A binder at this site has to cover a hydrophobic patch, pair with the exposed backbone of a strand, and accommodate both acidic and basic side chains around the rim. The target is a LytR/AlgR family response regulator transcription factor from Sphingobacterium, and the binder is an antibody Fv. All structures and binding effects described here are predicted by computation, not measured.

Target sequence: MEKIRCIGIDDEPLGREVIESFIADVPFLNLSGSFGDPLEALLYLLNNPADIVFSDIQMPKLDGMALVKSLSNPPVIIFITAHRDFALDGFDAGATDYLVKPVRFDRFLKAVNRAKEFVNNRQPSSVHQIST

Starting design: VH: EVQLQESGPSLVKPSQTLSLTCSVTGDIFSVYSLSWIRKFPGNKLEYMGYIFLEDDIYYHPSLKSRISITRDTSKNQYYLQLNSVTTEDTATYYCASDGLAVWGAGTTVTVSS VL: DIVLTQSPATLSVTPGDSVSLSCRASQSIYSNLHWYQQKSHESPRLLIKYASRLASGIPSRFSGSGSGTDFTLSINSVETEDFGMYFCQQTNTDPTTFGGGTKLEIK

Here is the predicted structure of the unmutated complex.
């Protein structure tokens, strides 16, 4: 079975490393891509499947988020922010959850488990097996 | 720093149960998952399964009918049980933590009459 | 199961040479490919995670590249402590699988 596909978006290399390390600690996740440039990530999402997007980028570029949300199988979006005020902007853009830096693993795992339930409800064969 | 150490018998007879323990020392609270891996003669590695947190367990499909992975949180120990062994189960057995970043020293188990 | 094919099976080199080891997956695994070193009488040691991310404490002469199906581990200026076995592992699809290994040996 393929694992839950994740990508990370953070313009700082150390921020990307934190998310990659957390993904490595959760055995049902895999890392499909890790991007410093949100345009590169958007192009990836238009051409490749993803189940969860972790994004540090506070979006003056949230027009790309509307495009991602219009995909036939849109990913679950989890924003990562230094401040709670930025998290509210993420909810206005349709994010499923947010994480406040420094990200604790227990909060990361709660967000991932919630996203996993959403992703599994979209996969007909997996959803039927899990739901029953 | 986390240290892992496997322990158990070095010789097991065919049809018996192989039981191994992985003891975790050091920064034990940084371990979220524990995996079992074995290396056959001839350098072939096989991932056997993991336990994640308390109760999220995965077994390799070829072993699912005879493998058990458990933990005792109070002792900081993890256990591998492999039933009905054959000579083909002769291998060096390793435990490894989170993303296989830390490995135990390994324990060689021979299955022979 | 996803098959990982490593080549060459054995690579004989002199210390100071630069080498590349190949790992090919039977289907796309994106960047979910990890590299391990195992010296004689030692346990495996994580070198590279997610195709290109150097693991903690690993010398910078090691590097990884690739995505999809074709992956490379590079060692710039091999040192005497680098001789041993090298394995790739995929974590994209269960069951997690390993390649057959490349033996790096002194010429």
């Amino acid at each position: 079975m393929e694992k839950i596909r994740c990508i990370g978006i953070d313009d700082e290399p150390l921020g990307r490393e934190v998310i990659e390390s957390f993904i490595a600690d959760v055995p049902f996740l895999n890392l499909s891509g890790s991007f410093g440039d949100p345009l590169e990530a958007l192009l990836y999402l238009l051409n490749n499947p993803a189940d969860i997007v972790f994004s540090d980028i506070q979006m003056p570029k949230l027009d790309g988020m509307a495009l991602v949300k219009s995909l036939s199988n849109p990913p679950v979006i989890i924003f990562i922010t230094a401040h709670r005020d930025f998290a509210l902007d993420g909810f206005d853009a349709g994010a499923t959850d947010y994480l406040v830096k420094p990200v604790r693993f227990d909060r990361f795992l709660k967000a991932v488990n919630r996203a996993k339930e959403f992703v599994n409800n979209r996969q007909p064969s997996s959803v039927h097996q899990i739901s029953t | 720093e986390v240290q892992l150490q496997e322990s158990g018998p070095s010789l097991v007879k065919p049809s018996q149960t192989l039981s191994l323990t992985c003891s975790v020392t050091g920064d034990i609270f940084s371990v979220y998952s524990l995996s079992w891996i074995r290396k056959f003669p001839g350098n072939k590695l096989e991932y056997m399964g993991y336990i994640f947190l308390e109760d999220d367990i995965y077994y390799h499909p070829s072993l699912k009918s005879r493998i058990s992975i458990t933990r005792d949180t109070s002792k900081n120990q993890y256990y591998l049980q492999l039933n009905s062994v054959t000579t083909e189960d002769t291998a060096t057995y390793y435990c490894a933590s989170d993303g296989l970043a830390v490995w135990g020293a390994g324990t060689t188990v021979t299955v022979s009459s | 199961d996803i098959v990982l094919t490593q080549s060459p099976a054995t690579l004989s080199v002199t210390p100071g040479d630069s080498v590349s080891l190949s790992c090919r997956a039977s289907q796309s695994i994106y960047s979910n490919l990890h590299w391990y070193q195992q010296k004689s009488h030692e346990s495996p040691r994580l070198l590279i995670k997610y195709a290109s991310r150097l693991a903690s404490g690993i010398p910078s002469r090691f590097s990884g590249s690739g995505s999809g199906t074709d992956f490379t581990l590079s060692i710039n200026s091999v040192e005497t402590e680098d001789f041993g076995m090298y394995f790739c592992q995929q974590t994209n699809t269960d069951p997690t699988t390993f390649g057959g290994g490349t033996k790096l040996e002194i010429k």

Residues are numbered sequentially along each chain, not by an antibody convention. In the starting model, heavy-chain Y32, Y50 and F52 cover the nonpolar target residues V26, P27, F105 and L109, while heavy-chain D98 lies near a like charge, target D25. The light chain runs along target N30, L31 and S32. It also supplies salt bridges, from light-chain R53 to target E17 and E20 and from light-chain D94 to target K3.

Each design is built on, and compared with, the best one so far, called the incumbent.

## Design 1: light-chain Y50V + N92D

Light-chain Y50V + N92D outperforms the starting design in silico. In CDR-L2, Y50 lies against target E20, A24 and L31 and hydrogen-bonds to the A24 backbone, whereas the smaller valine touches only L31. In CDR-L3, D92 keeps a backbone hydrogen bond to target N30 but loses the asparagine's other bond to it.

Nearby, light-chain T91 gains a backbone bond to target N30, light-chain N32 leaves target L31, and light-chain Y30 moves from target S32 to P49. The light chain may be settling more comfortably, but neither mutation can be credited alone. Both are carried forward.

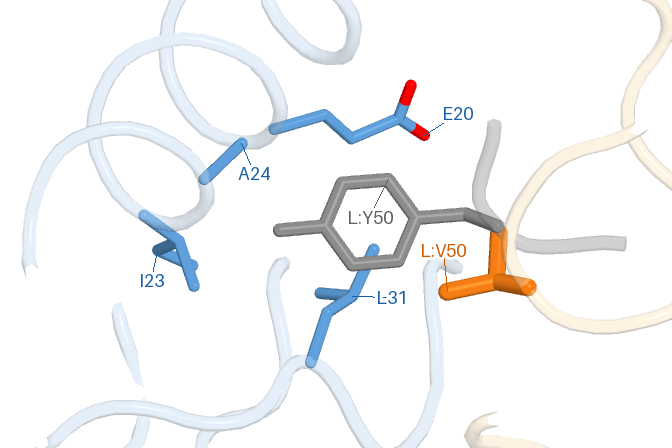
Light-chain Y50V beside target E20, I23, A24 and L31, with the old side chain gray, the new one orange and target residues blue. Each close-up shows one of several predicted models, with close polar atoms joined by dashes; the discussion ignores those that don't recur across predictions.

## Design 2: light-chain T96Y

Light-chain T96Y is computed to be strongly unfavorable. This CDR-L3 threonine has no persistent contact with the target, and the tyrosine variant cannot be placed reliably. A large ring may not fit here, although no contacts are available to confirm that.

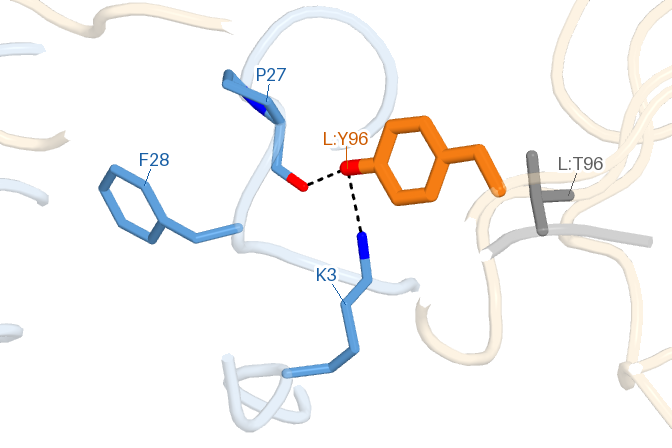
Light-chain T96Y with target K3, P27 and F28.

## Design 3: light-chain D92E

With light-chain D92E, the computed result is essentially unchanged. The longer acid forms a salt bridge with target R5, while the backbone hydrogen bond to target N30 disappears. Gain and loss plausibly cancel, and the incumbent keeps its aspartate.

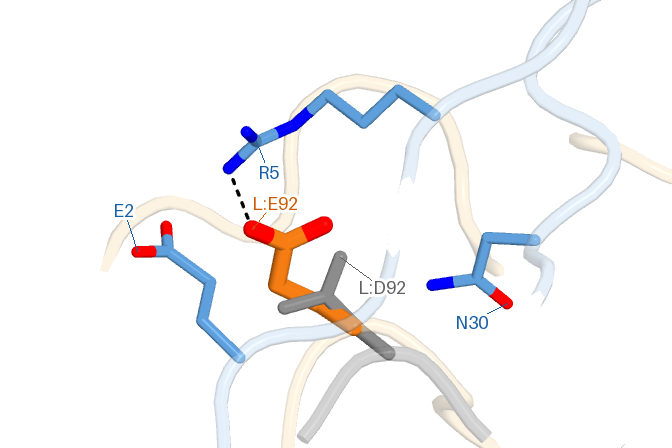
Light-chain D92E near target E2, R5 and N30.

## Design 4: heavy-chain Y50F

Heavy-chain Y50F underperforms the incumbent in silico. Either ring at this CDR-H2 position rests on target P27, but heavy-chain Y32 loses contact with target D25, and light-chain T91 loses its backbone bond to target N30. Since only a hydroxyl is removed, that group may help position the surrounding loops.

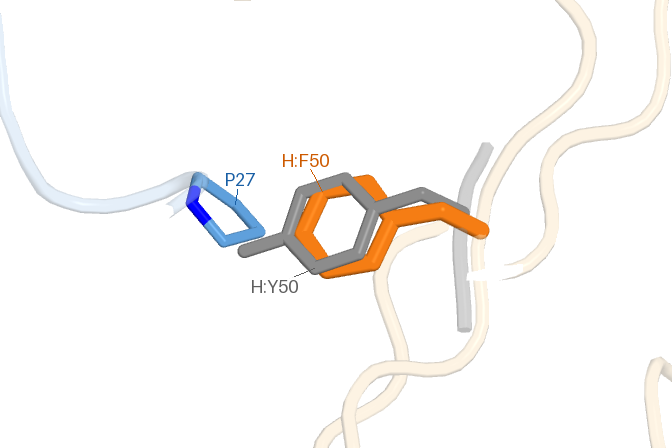
Heavy-chain Y50F beside target P27.

## Design 5: heavy-chain Y50D

Heavy-chain Y50D is computed to be highly unfavorable. The ring that covers target P27 gives way to a short carboxylate, and no dependable binding arrangement emerges. Aspartate offers little nonpolar surface and is costly to take out of water, so it is probably a poor partner for proline.

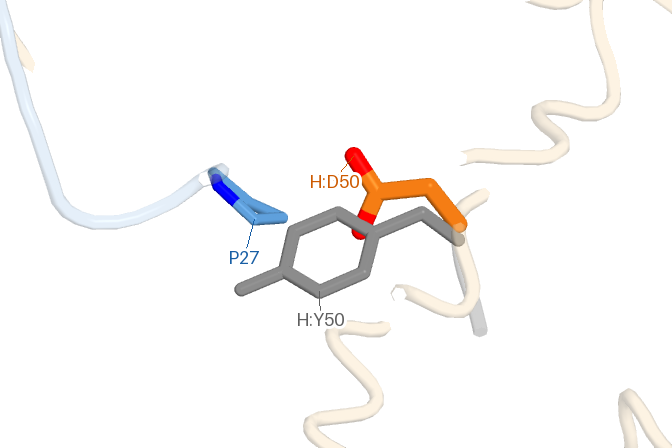
Heavy-chain Y50D, overlaid on the incumbent's pose, with target P27.

## Design 6: heavy-chain Y50F + light-chain V50K

In silico, heavy-chain Y50F + light-chain V50K underperforms by a wide margin. The incumbent's tyrosine and valine touch target P27 and L31 respectively, but the variant's placement is too uncertain to assign contacts. A charged lysine beside leucine may compound the penalty already seen for the phenylalanine, though the lysine is not tested alone.

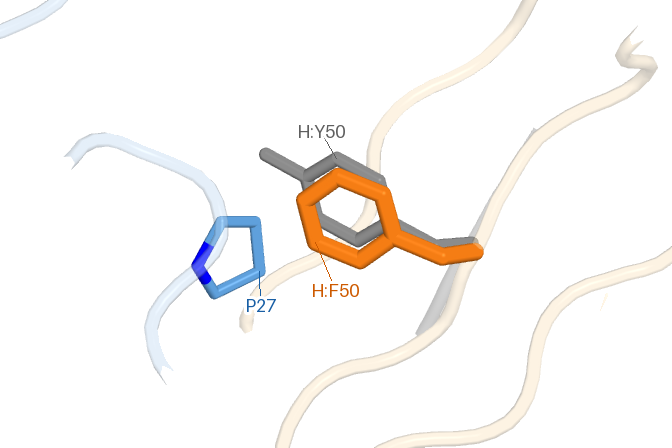
Heavy-chain Y50F from this pair, superimposed on the incumbent's pose near target P27.

## Design 7: heavy-chain Y50D + light-chain T91E

The pair heavy-chain Y50D + light-chain T91E is computed to be very unfavorable. In the incumbent, light-chain T91 makes backbone hydrogen bonds with target K3 and N30; the variant gives no trustworthy complex. Glutamate near a lysine might seem attractive, but it does not rescue the heavy-chain aspartate, and its own effect remains unknown.

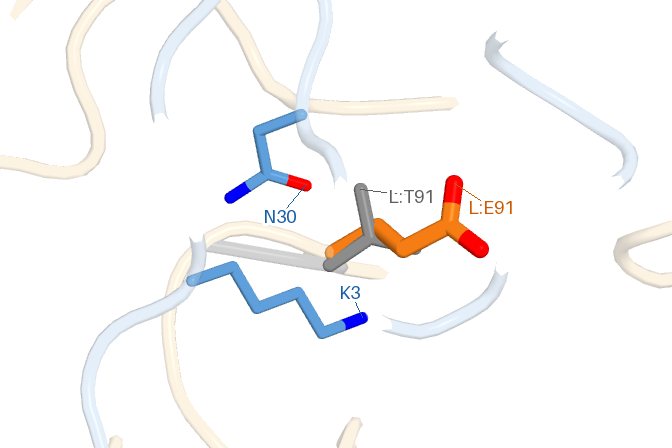
Light-chain T91E, laid onto the incumbent's pose, with target K3 and N30.

## Design 8: heavy-chain Y50D + light-chain N32H

Heavy-chain Y50D + light-chain N32H greatly underperforms in silico. The CDR-L1 asparagine touches target N30, and what histidine does there is unclear because the model settles on no reliable pose. The heavy-chain mutation is damaging enough by itself, so this result says little about histidine.

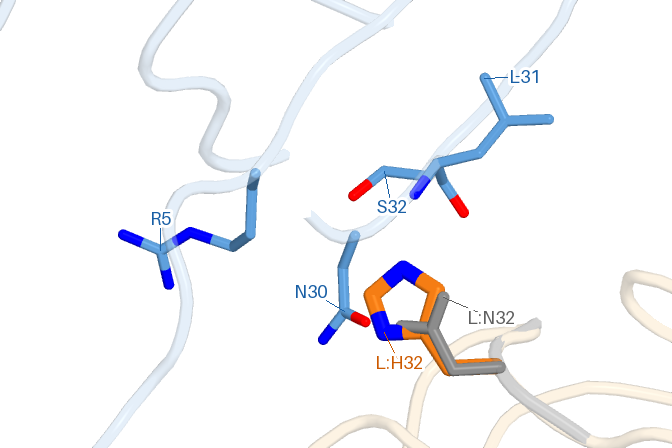
Light-chain N32H, overlaid on the incumbent's pose, with target R5, N30, L31 and S32.

## Design 9: heavy-chain D56R

Heavy-chain D56R is computed to be favorable and becomes part of the incumbent. The CDR-H2 aspartate only grazes target F28, whereas arginine lies against both F28 and M1 of the target. That added packing may outweigh its closeness to the positive target K116.

The binder also shifts. Heavy-chain Y32 reaches target L109, and heavy-chain D98 is no longer close to the like charge of target D25. Light-chain Y30 trades target P49 for L31 and S32, while light-chain N32 loses target N30. The benefit may therefore be spread across the interface.

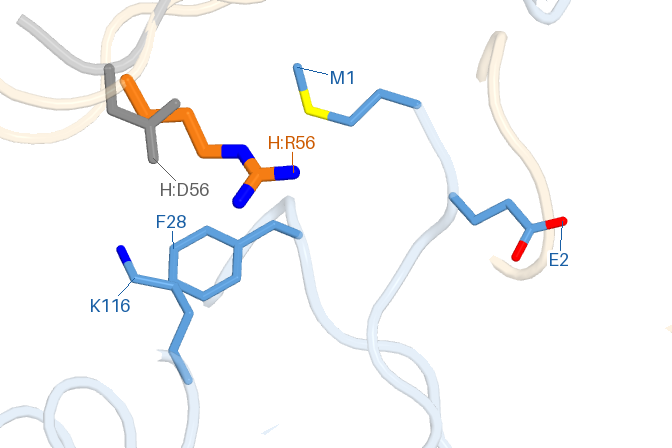
Heavy-chain D56R with target M1, E2, F28 and K116, the old binder laid onto the new pose.

## Design 10: light-chain Y30D

Light-chain Y30D comes out about level with the incumbent in silico and is not adopted. The CDR-L1 tyrosine spans target L31, S32 and G33 and hydrogen-bonds to the backbone of target S34, while aspartate touches only S32. Light-chain N32 regains target N30, and light-chain V50 loses a contact with target E20. The tyrosine's contacts seem to be worth less than their extent suggests, or else are compensated.

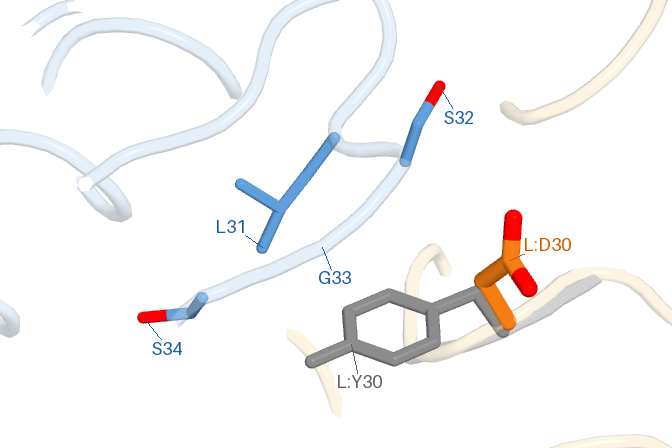
Light-chain Y30D along target L31, S32, G33 and S34.

## Design 11: light-chain D92E

Made on the incumbent that carries heavy-chain R56, light-chain D92E is computed to be unfavorable. Glutamate again pairs with target R5, but it now gives up an additional hydrogen bond to target N30 along with the backbone one. The pose shifts too: heavy-chain D98 returns toward target D25, heavy-chain Y32 leaves target L109, and light-chain Y30 moves back to target P49.

Much of the rearrangement in design 9 is thus reversed, which may explain why a mutation that is neutral in one background is costly in another.

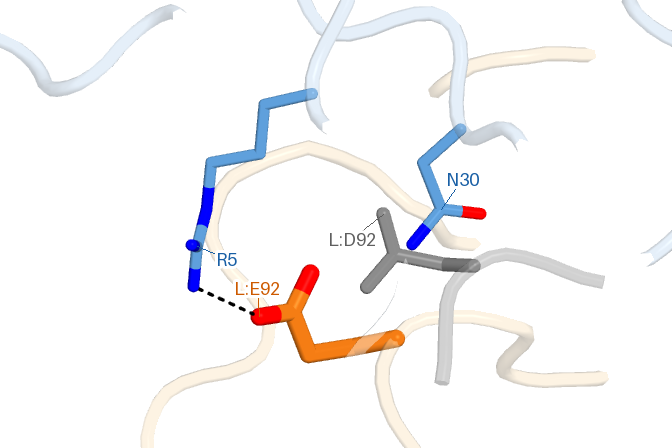
Light-chain D92E with target R5 and N30.

## Design 12: light-chain P95G

Light-chain P95G underperforms severely in silico. Neither residue makes a lasting target contact, yet the neighboring light-chain D94 loses its salt bridge to target K3, and light-chain K49 loses contact with target A24. Proline restricts the backbone and glycine frees it, so the proline probably holds CDR-L3 in a useful shape.

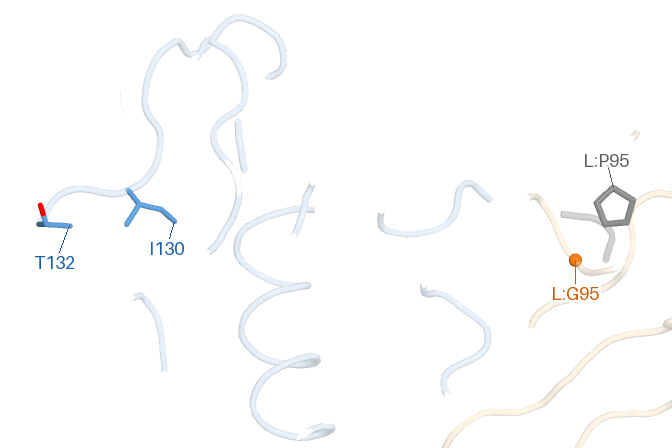
Light-chain P95G with target I130 and T132.

## Design 13: light-chain Y30F + D94Q

Together, light-chain Y30F + D94Q are computed to be unfavorable. Phenylalanine covers target L31 through S34 but lacks the hydrogen bond to the S34 backbone. Glutamine still touches target K3 without forming a salt bridge, and heavy-chain R56 gains contact with target K116. Because design 10 tolerates losing the same hydrogen bond, the missing charge pair is the likelier cause, though the mutations are not separated.

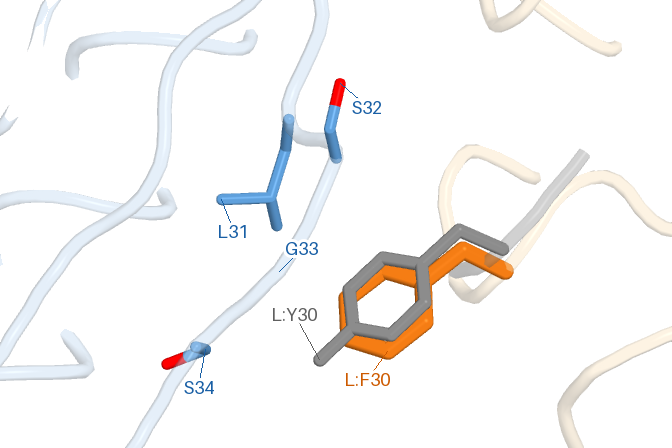
Light-chain Y30F beside target L31, S32, G33 and S34.

## Design 14: heavy-chain F52W

Heavy-chain F52W makes no appreciable computed difference, so phenylalanine stays. Both rings at this CDR-H2 position contact target V26, P27, F28 and L109, while light-chain K49 loses target A24 in the variant. The patch appears to have room for a larger aromatic but offers it no new partner.

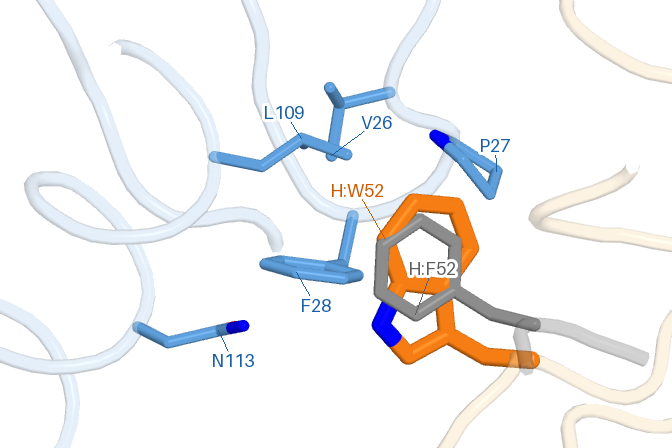
Heavy-chain F52W with target V26, P27, F28, L109 and N113.

## Design 15: light-chain D94I

Light-chain D94I is computed to be sharply unfavorable. Aspartate lies against target K3 and pairs with its charge, whereas the isoleucine variant has no credible docked position. A branched hydrocarbon cannot satisfy the lysine's ammonium group, which may explain why this design fares worse than the one with a polar glutamine here.

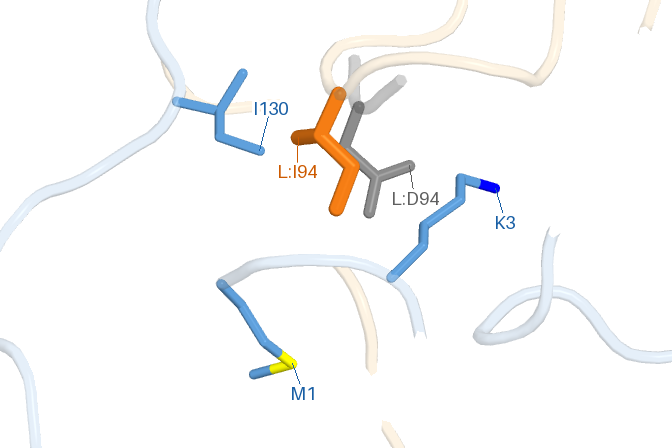
Light-chain D94I, superimposed on the incumbent's pose, with target M1, K3 and I130.

## Design 16: heavy-chain A101R

Heavy-chain A101R outperforms the incumbent in silico and is kept. Neither alanine nor arginine at this CDR-H3 position touches the target consistently, so contacts do not explain the gain. Longer-range attraction to an acid such as target D25 is possible but unproven.

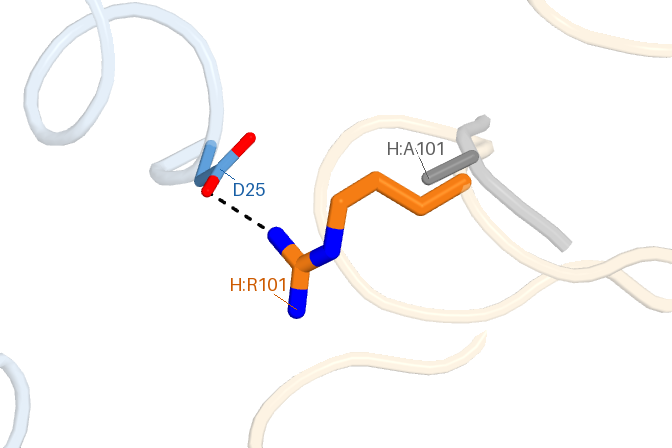
Heavy-chain A101R with target D25.

## What the target wants from a binder

Design 16 is the best overall and far outperforms the start in silico, with a confidently predicted interface. It carries heavy-chain D56R + A101R and light-chain Y50V + N92D.

Final design: VH: EVQLQESGPSLVKPSQTLSLTCSVTGDIFSVYSLSWIRKFPGNKLEYMGYIFLEDRIYYHPSLKSRISITRDTSKNQYYLQLNSVTTEDTATYYCASDGLRVWGAGTTVTVSS VL: DIVLTQSPATLSVTPGDSVSLSCRASQSIYSNLHWYQQKSHESPRLLIKVASRLASGIPSRFSGSGSGTDFTLSINSVETEDFGMYFCQQTDTDPTTFGGGTKLEIK

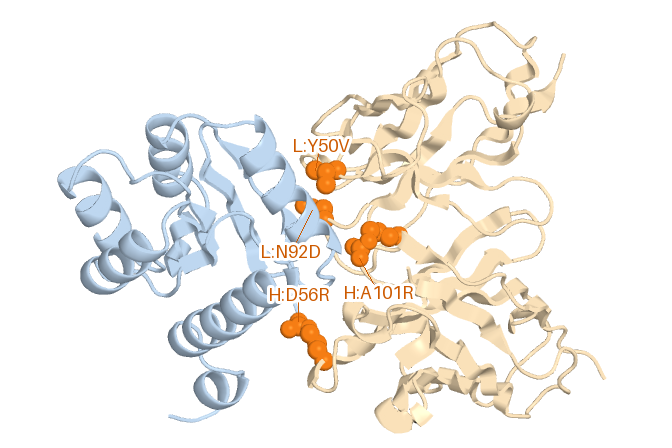
The whole final complex, with the target pale blue, the binder pale orange and side chains that differ from the start as orange spheres.

The predictions favor aromatic cover for the hydrophobic patch: tyrosine at heavy-chain 50 against target P27, and phenylalanine or tryptophan at heavy-chain 52. Arginine is preferred to aspartate at heavy-chain 56, where it reaches target F28, and to alanine at heavy-chain 101, for reasons that remain unclear.

On the polar side, they favor aspartate at light-chain 94 for target K3, supported by proline at 95, and aspartate over glutamate at light-chain 92 for target N30. Valine at light-chain 50 is supported only as part of a pair, and light-chain 30 accepts tyrosine or aspartate. The final model also includes heavy-chain Y32 on target F105 and L109, and salt bridges from light-chain K49 to target D25 and from light-chain R53 to target E17 and E20, although no mutation tests these.

The predictions argue against trimming heavy-chain Y50, especially to an acid, removing the charge at light-chain 94, loosening CDR-L3 with glycine at 95, or placing a bulky ring at light-chain 96.